Designing a minibinder against a DUF695 domain-containing protein

The surface this binder covers is mostly helical, with aromatic side chains lying among charged ones and loops contributing at the edges. It belongs to a DUF695 domain-containing protein from Actinomycetota, and the binder is a three-helix protein of 70 residues. All structures and changes in binding described here are computed, not measured.

Target sequence: MSSRAMTVTFHKRGRGCGWTALRPPRSVVPGPTMAAGGDLPHDLYTFVIEDALDIEHGFWGCVAAGATFKTLGRKRTPQGKAVISRYLEELDAAEARVNDIYFAWRAGKETELDDELDSMLDRWRSMPDGGDLVLEWRTTRPASGRRTSR

Starting binder: NKAERLEKIVEIFKRLFKEYIKDDNSYFLYSNFPELAFSLLEKGPPLEEVEKAIKKWIKEIKELYDKLDQ

Computed backbone of the complex, before any changes:
């Protein structure tokens, strides 16, 4: 099977952050627009942290695996619910770990991901309203890893 | 000072969160919590009022979550 990574486009919309994921081969997963009240939106900092820590079945890993979360505005399927049920403990642990790092970082405490979070905050703040930020997600498929051109 | 207060706000949330967690709604709660946490940090109410605010907020978000059709 040809390997391709899921891509997530984050949409800067006023004080909100939306997103759209493209799951290979052609699946489009629209995300909700959520308030971005802090400096770095929750969906974006979750992406950064889960990716940096190689968390396989946190939120973004489960989206990549086909999970159908109630909040995504799509019809839930038995297969998508099964992904969530299978990884529920890992999902909850990932969310807790992600937010522990985020709140430590926001409090000004040293974290293992300061460089990644600072860099993404700079990128997000630099975006004009209405702009898009495209990031590549690590696929859960065996034939795919992070593609590098170097 | 501010870091200590934020930590206490997050601790209160986590405790109340455990009372409420069922299935896949942990992400939905956390996706909305930072905005509330920093508003409570900025406004500076006593921790008793913080707890009431977070409890009310969790109920409101759950009502929103329950209105989302499956």
């Amino acid at each position: 099977m040809s390997s391709r990574a899921m891509t997530v486009t984050f949409h800067k919309r006023g004080r909100g952050c939306g997103w759209t994921a493209l799951r290979p081969p052609r699946s489009v997963v629209p995300g909700p627009t959520m308030a971005a009240g802090g400096d770095l939106p929750h969906d974006l900092y979750t992406f950064v942290i889960e990716d940096a820590l190689d968390i396989e079945h946190g939120f973004w890993g489960c989206v990549a695996a086909g999970a159908t979360f109630k909040t995504l505005g799509r019809k839930r399927t038995p297969q998508g619910k099964a992904v969530i049920s299978r990884y529920l403990e890992e999902l909850d642990a990932a969310e807790a770990r992600v937010n522990d790092i985020y709140f430590a970082w926001r409090a000004g405490k040293e974290t293992e991901l300061d460089d990644e979070l600072d860099s993404m905050l700079d990128r997000w703040r630099s975006m004009p309203d209405g702009g898009d930020l495209v990031l590549e997600w690590r696929t859960t498929r065996p034939a795919s890893g992070r593609r590098t051109s170097r | 000072n501010k870091a200590e207060r934020l930590e206490k706000i997050v601790e209160i949330f986590k405790r109340l969160f455990k009372e409420y967690i069922k299935d896949d709604n942990s992400y939905f709660l956390y996706s909305n919590f930072p905005e509330l946490a920093f508003s409570l940090l900025e406004k500076g109410p006593p921790l008793e009022e913080v707890e009431k605010a977070i409890k009310k907020w969790i109920k409101e978000i759950k009502e929103l979550y329950d209105k989302l059709d499956q």

At the outset, the binder's first and second helices meet around the target's Phe103. The second helix also reaches the target's His42 and Glu95, while the third lies against its Lys70 and Thr71. Each design is built from, and compared with, the best so far, called the working design.

1. What happens with F33L, in the second helix, where the binder's Phe33 rests against the target's Phe103? Predicted binding is sharply reduced. The variant has no reliable placement on the target, so its contacts cannot be read. Leucine is hydrophobic too, but it probably cannot replace the broad contact between aromatic rings.

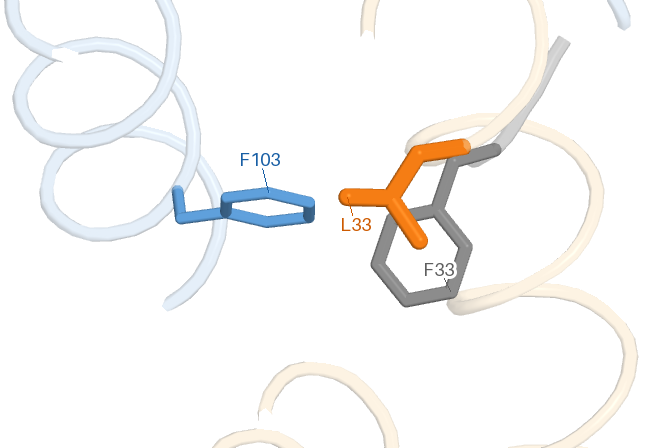
F33L beside the target's Phe103, with the old side chain gray, the new one orange and target residues blue. Each close-up shows one of several predicted models, with close polar atoms joined by dashes; the description keeps to bonds found in a majority of the models.

2. How does Y27L fare, given that Tyr27 in the second helix lies against the target's His42, Thr46, Phe59 and Glu95 and hydrogen-bonds to its Asp43? Predicted affinity decreases, and the binder's position becomes uncertain. Leucine likely lacks the reach to span this site, and it has no hydroxyl to offer.

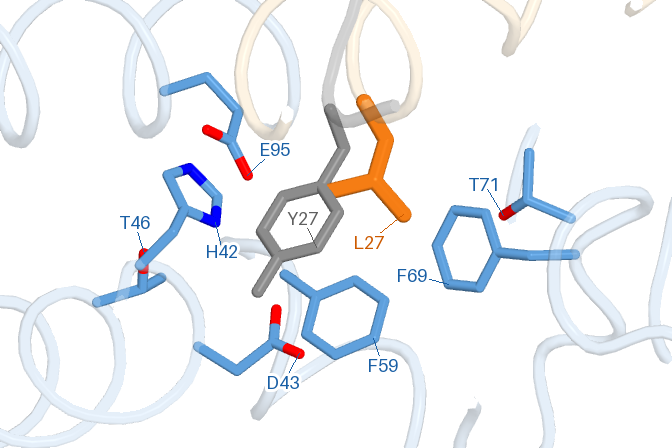
Y27L among the target's His42, Asp43, Thr46, Phe59 and Glu95.

3. What does L6Y do in the first helix, where Leu6 contacts the target's Phe103 and Ala107? The calculation disfavors it and yields no trustworthy arrangement of the complex. A larger ring with a polar tip may fit poorly in the space that leucine fills.

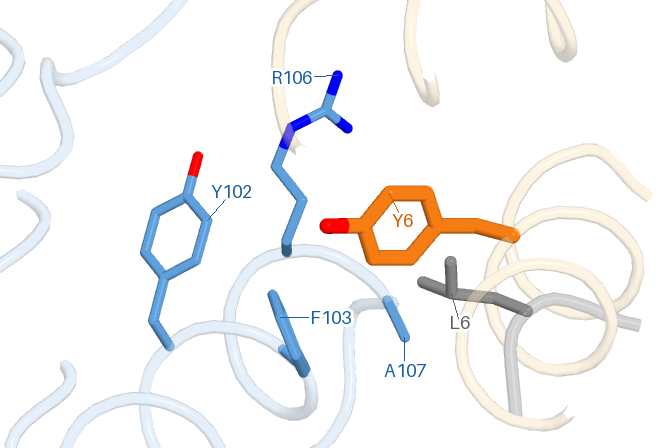
L6Y near the target's Tyr102, Phe103, Arg106 and Ala107.

4. What follows from F38P, at a second-helix position whose ring sits against the target's Tyr102, Phe103 and Arg106? Predicted affinity decreases steeply, with no dependable binding geometry. Proline removes the aromatic ring and cannot donate a helical backbone hydrogen bond, so both packing and helix shape probably suffer.

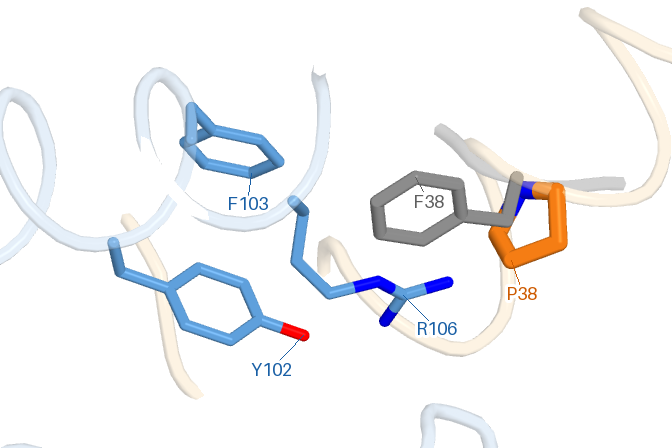
An overlay of F38P with the target's Tyr102, Phe103 and Arg106.

5. What is the effect of D24P+Y30Q+N32H? The binder's Asp24, in a loop, contacts the target's Phe69 and Ile84 and forms a salt bridge with its Arg76. In the second helix, Tyr30 lies against the target's His42, Glu95 and Asn99, while Asn32 only grazes its Met34. Predicted binding is improved, and this becomes the working design.

Pro24 just brushes the target's Leu88, and His32 remains marginal. Gln30 hydrogen-bonds to the backbone of the target's Asp92, contacts its Glu95 and Ala96, and makes a backbone hydrogen bond with its Asn99. The binder's Asn25 gains a hydrogen bond to the target's Lys70. Its Tyr27 leaves the target's His42, Asp43 and Thr46, gaining contact with Leu91 and a backbone hydrogen bond with Asp92. The binder seems to settle into a better-matched position, though no single substitution can be credited.

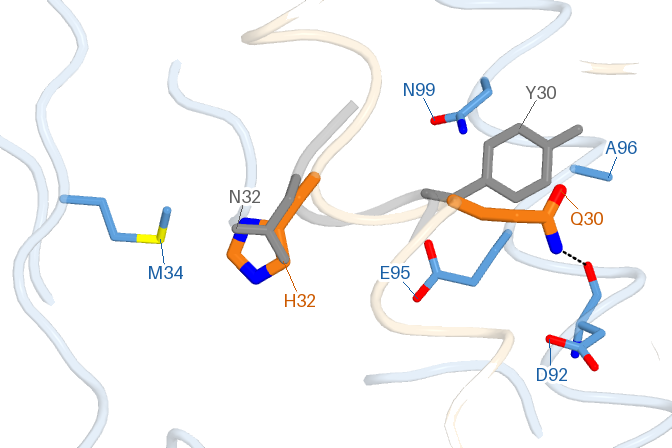
An overlay of Y30Q and N32H with the target's Met34, Asp92, Glu95, Ala96 and Asn99.

6. What comes of L68E, near the end of the third helix, where Leu68 leans on the target's Lys70? Predicted binding is reduced. Glu68 keeps that contact and adds a salt bridge to the lysine, but the binder's Pro34 loses touch with the target's Tyr102. An exposed ion pair may be worth less here than leucine against the lysine's hydrocarbon stem.

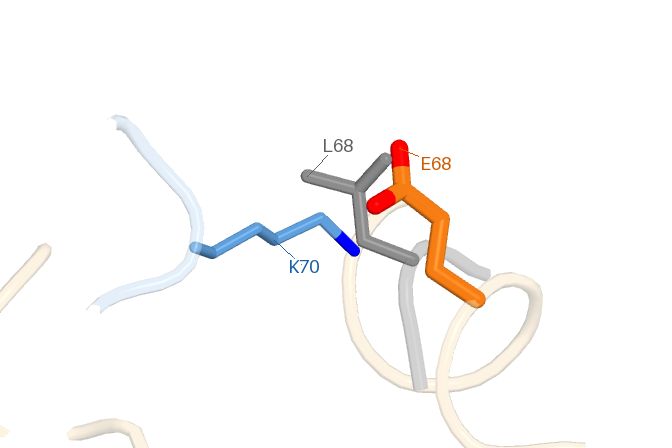
L68E next to the target's Lys70.

7. How does the calculation treat K14L+F28Y+L68N, when Lys14 in the first helix pairs with the target's Asp100, Phe28 in the second contacts its Lys70 and Thr71, and Leu68 also meets Lys70? The combination is strongly disfavored, and no convincing complex emerges. Losing a salt bridge while making hydrophobic contacts more polar could explain this, but the effects cannot be separated.

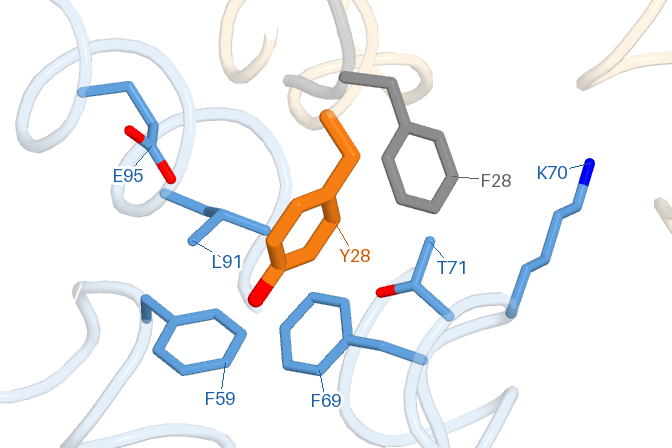
An overlay of F28Y with target residues including Phe69, Lys70 and Thr71.

8. What does N25Y do to the loop in which Asn25 hydrogen-bonds to the target's Lys70? Predicted binding is essentially unchanged, and the working design stays as it is. Tyr25 finds no lasting partner, and the binder's Phe28 and Pro34 lose contact with the target's Lys70 and Tyr102, respectively. The contacts do not explain why these losses cost so little.

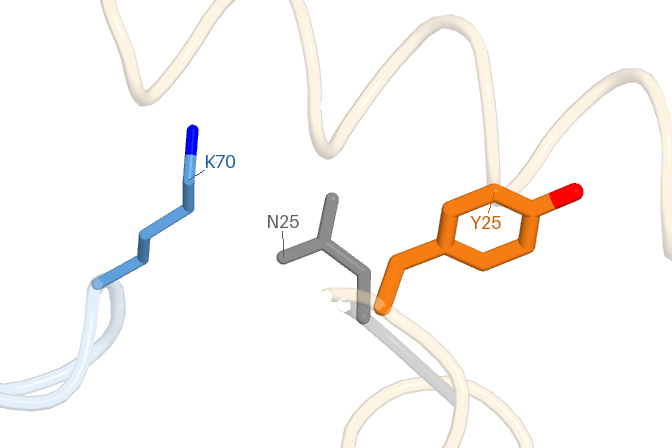
N25Y beside the target's Lys70.

9. What results from E7L, in the first helix, where Glu7 forms a salt bridge with the target's Lys109? Predicted affinity increases, and the substitution is carried forward. Leu7 nestles against the target's Ala107 and Lys109. The binder's Ala3 gains contact with Ala107, while its Pro34 leaves the target's Asn99. Leucine probably extends the hydrophobic patch, covering the alanine and the lysine's stem in a way that outweighs the exposed ion pair.

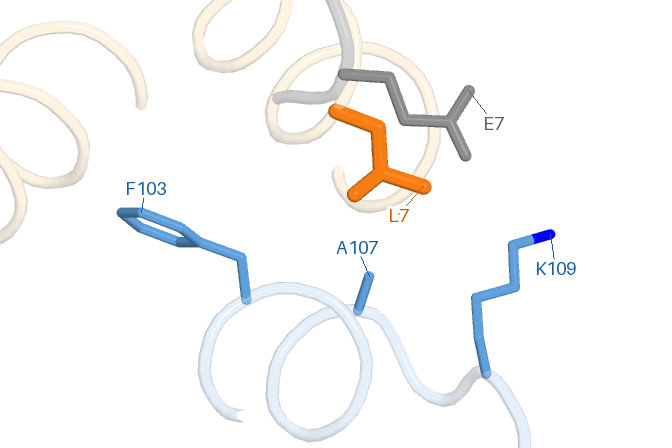
E7L with the target's Phe103, Ala107 and Lys109.

10. How does F13Y+E19K+L68E compare, given that Phe13 and Glu19 in the first helix make no consistent target contact and Leu68 now only skims the target's Lys70? The calculation disfavors it. Tyr13 and Lys19 stay clear of the target, Glu68 lies against Lys70 without a salt bridge, and the binder's Pro24 gains contact with the target's Leu88. These contacts do not account for the decline, although it agrees with the result for L68E alone.

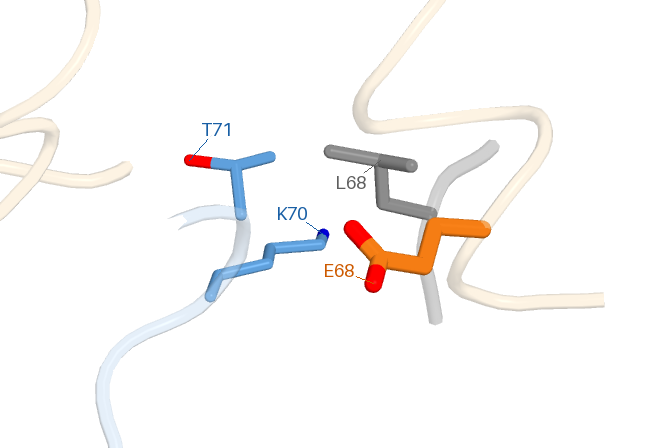
L68E near the target's Lys70 and Thr71.

11. What does N25Y do with Leu7 now in place and Asn25 still hydrogen-bonded to the target's Lys70? Predicted affinity decreases. Tyr25 again has no stable contact, although the binder's Leu68 picks up the target's Thr71. The lost hydrogen bond may matter more in this background, since the same substitution was neutral earlier.

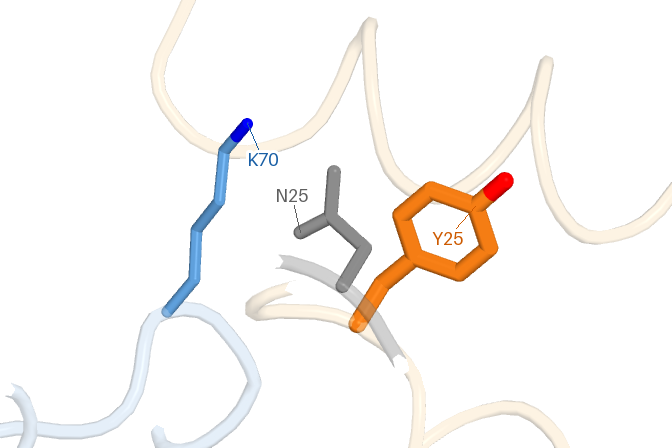
N25Y with the target's Lys70.

12. What is the effect of Y65F in the third helix, where Tyr65 contacts the target's Lys70 and Thr71 and makes a backbone hydrogen bond with Lys70? Predicted binding is reduced. Phe65 keeps both interactions with Lys70 but loses Thr71, and the binder's Tyr27 shifts from the target's Phe59 and Glu95 toward its Ile84. The hydroxyl may help seat the binder, even though the backbone hydrogen bond survives without it.

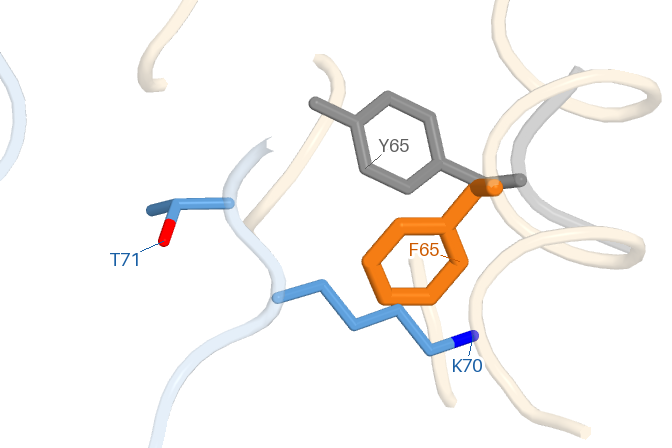
Y65F beside the target's Lys70 and Thr71.

13. What happens with L6V+Y27R+Q30K? The binder's Leu6 touches the target's Phe103, its Tyr27 lies among the target's Phe59, Phe69, Leu91 and Glu95, and its Gln30 contacts Glu95 and Ala96. Tyr27 and Gln30 both make backbone-mediated hydrogen bonds with the target's Asp92, and Gln30 another with Asn99. Predicted binding is greatly reduced, and the complex cannot be placed with confidence. Nearby acidic residues might seem to invite positive charges, but these probably do not replace the lost packing. The share due to each substitution is unknown.

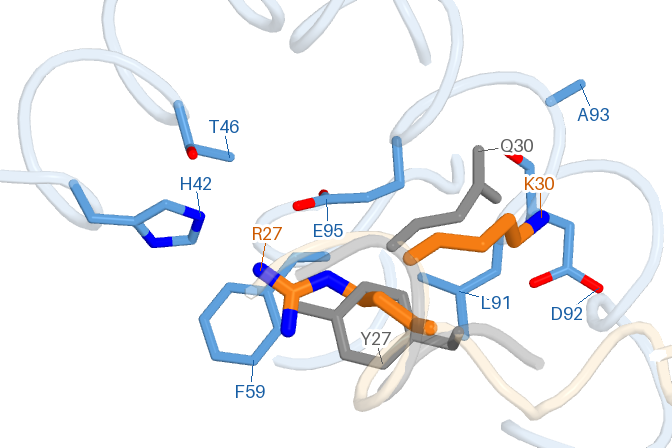
An overlay of Y27R and Q30K with target residues including Phe59, Leu91, Asp92 and Glu95.

14. How does I61K fare, at a third-helix position where Ile61 has no regular contact with the target? It is favored by the calculation and joins the working design. Lys61 makes no lasting target contact either, so the contacts do not explain the gain. An indirect effect on the binder's own helices is possible.

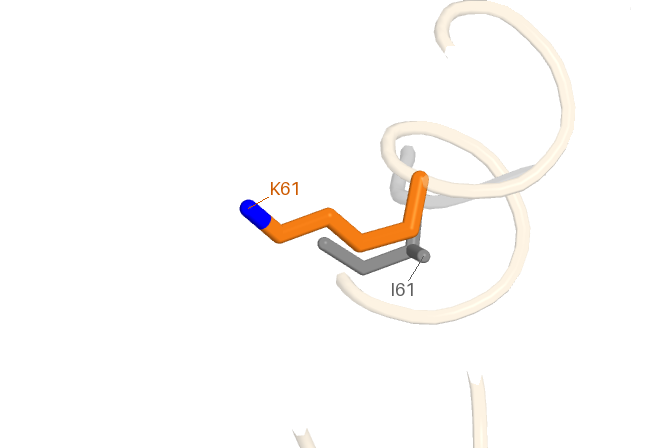
I61K, with no target residue close enough to be drawn.

15. What comes of F17H+I21G+L68E, when Phe17 in the first helix lies away from the target, Ile21 grazes the target's Asp92 and Leu68 rests on its Lys70? Predicted affinity decreases substantially. His17 stays out of contact, while Gly21 and Glu68 only brush Asp92 and Lys70, respectively. The binder's Tyr65 gains contact with Lys70, but its Asn25 and Ser26 lose their hydrogen bonds and its Tyr27 leaves the target's Phe59. Removing large hydrophobic side chains may loosen the support for this region, though L68E could also contribute.

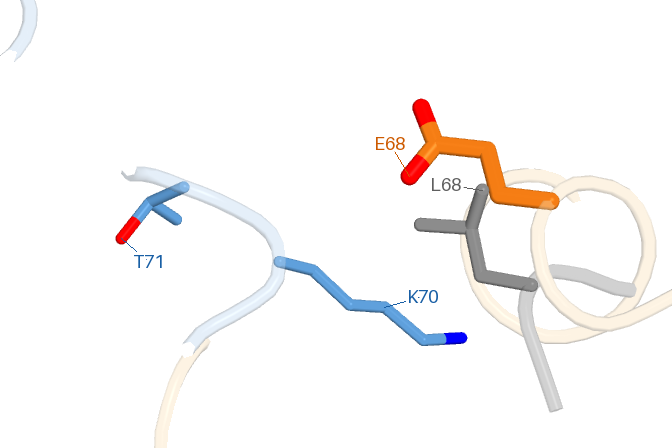
L68E with the target's Lys70 and Thr71.

16. What does N25Y do in the design carrying Lys61, where Asn25 keeps its hydrogen bond to the target's Lys70? Predicted binding is reduced. Tyr25 finds no firm contact, the binder's Phe28 loses the target's Phe69 and Lys70, and its Gln30 gives up a hydrogen bond to the target's Asp92. The small amide appears to suit this loop at least as well as tyrosine in every background tried.

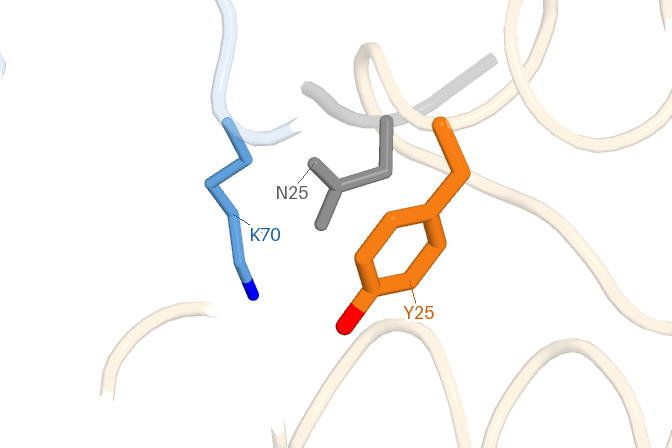
N25Y next to the target's Lys70.

The best design overall comes from step 14 and carries E7L+D24P+Y30Q+N32H+I61K. Its predicted binding is greatly improved over the start, and its interface is modelled with confidence.

Final binder: NKAERLLKIVEIFKRLFKEYIKDPNSYFLQSHFPELAFSLLEKGPPLEEVEKAIKKWIKEKKELYDKLDQ

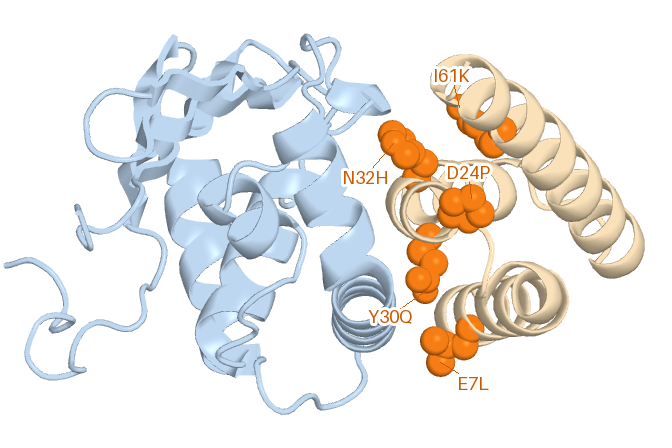
The final complex, with the target pale blue, the binder pale orange and the side chains that differ from the start as orange spheres.

The predictions favor a hydrophobic cover over the target's Phe103 and its neighbors, with phenylalanine at binder positions 33 and 38 and leucine at 6 and 7. Toward the middle, they favor tyrosine at binder position 27, against the target's Phe59, Phe69, Leu91 and Glu95. Beside it, the binder's Ser26 and Gln30 hydrogen-bond to the target's Asp92, though Gln30 is supported only as part of a combination with Pro24 and His32. Around the target's Lys70 and Thr71, the preferred design keeps Asn25, Phe28, Tyr65 and Leu68. It also retains the salt bridge from its Lys14 to the target's Asp100, and benefits from Lys61 for reasons the contacts leave open.

The calculations argue against trading the interface's aromatic rings for leucine, putting proline at binder position 38, placing tyrosine at 6 or 25, or removing the hydroxyl at 65. They also caution against choosing a side chain by opposite charge alone: beside both Lys70 and Lys109 of the target, leucine is predicted to serve better than glutamate.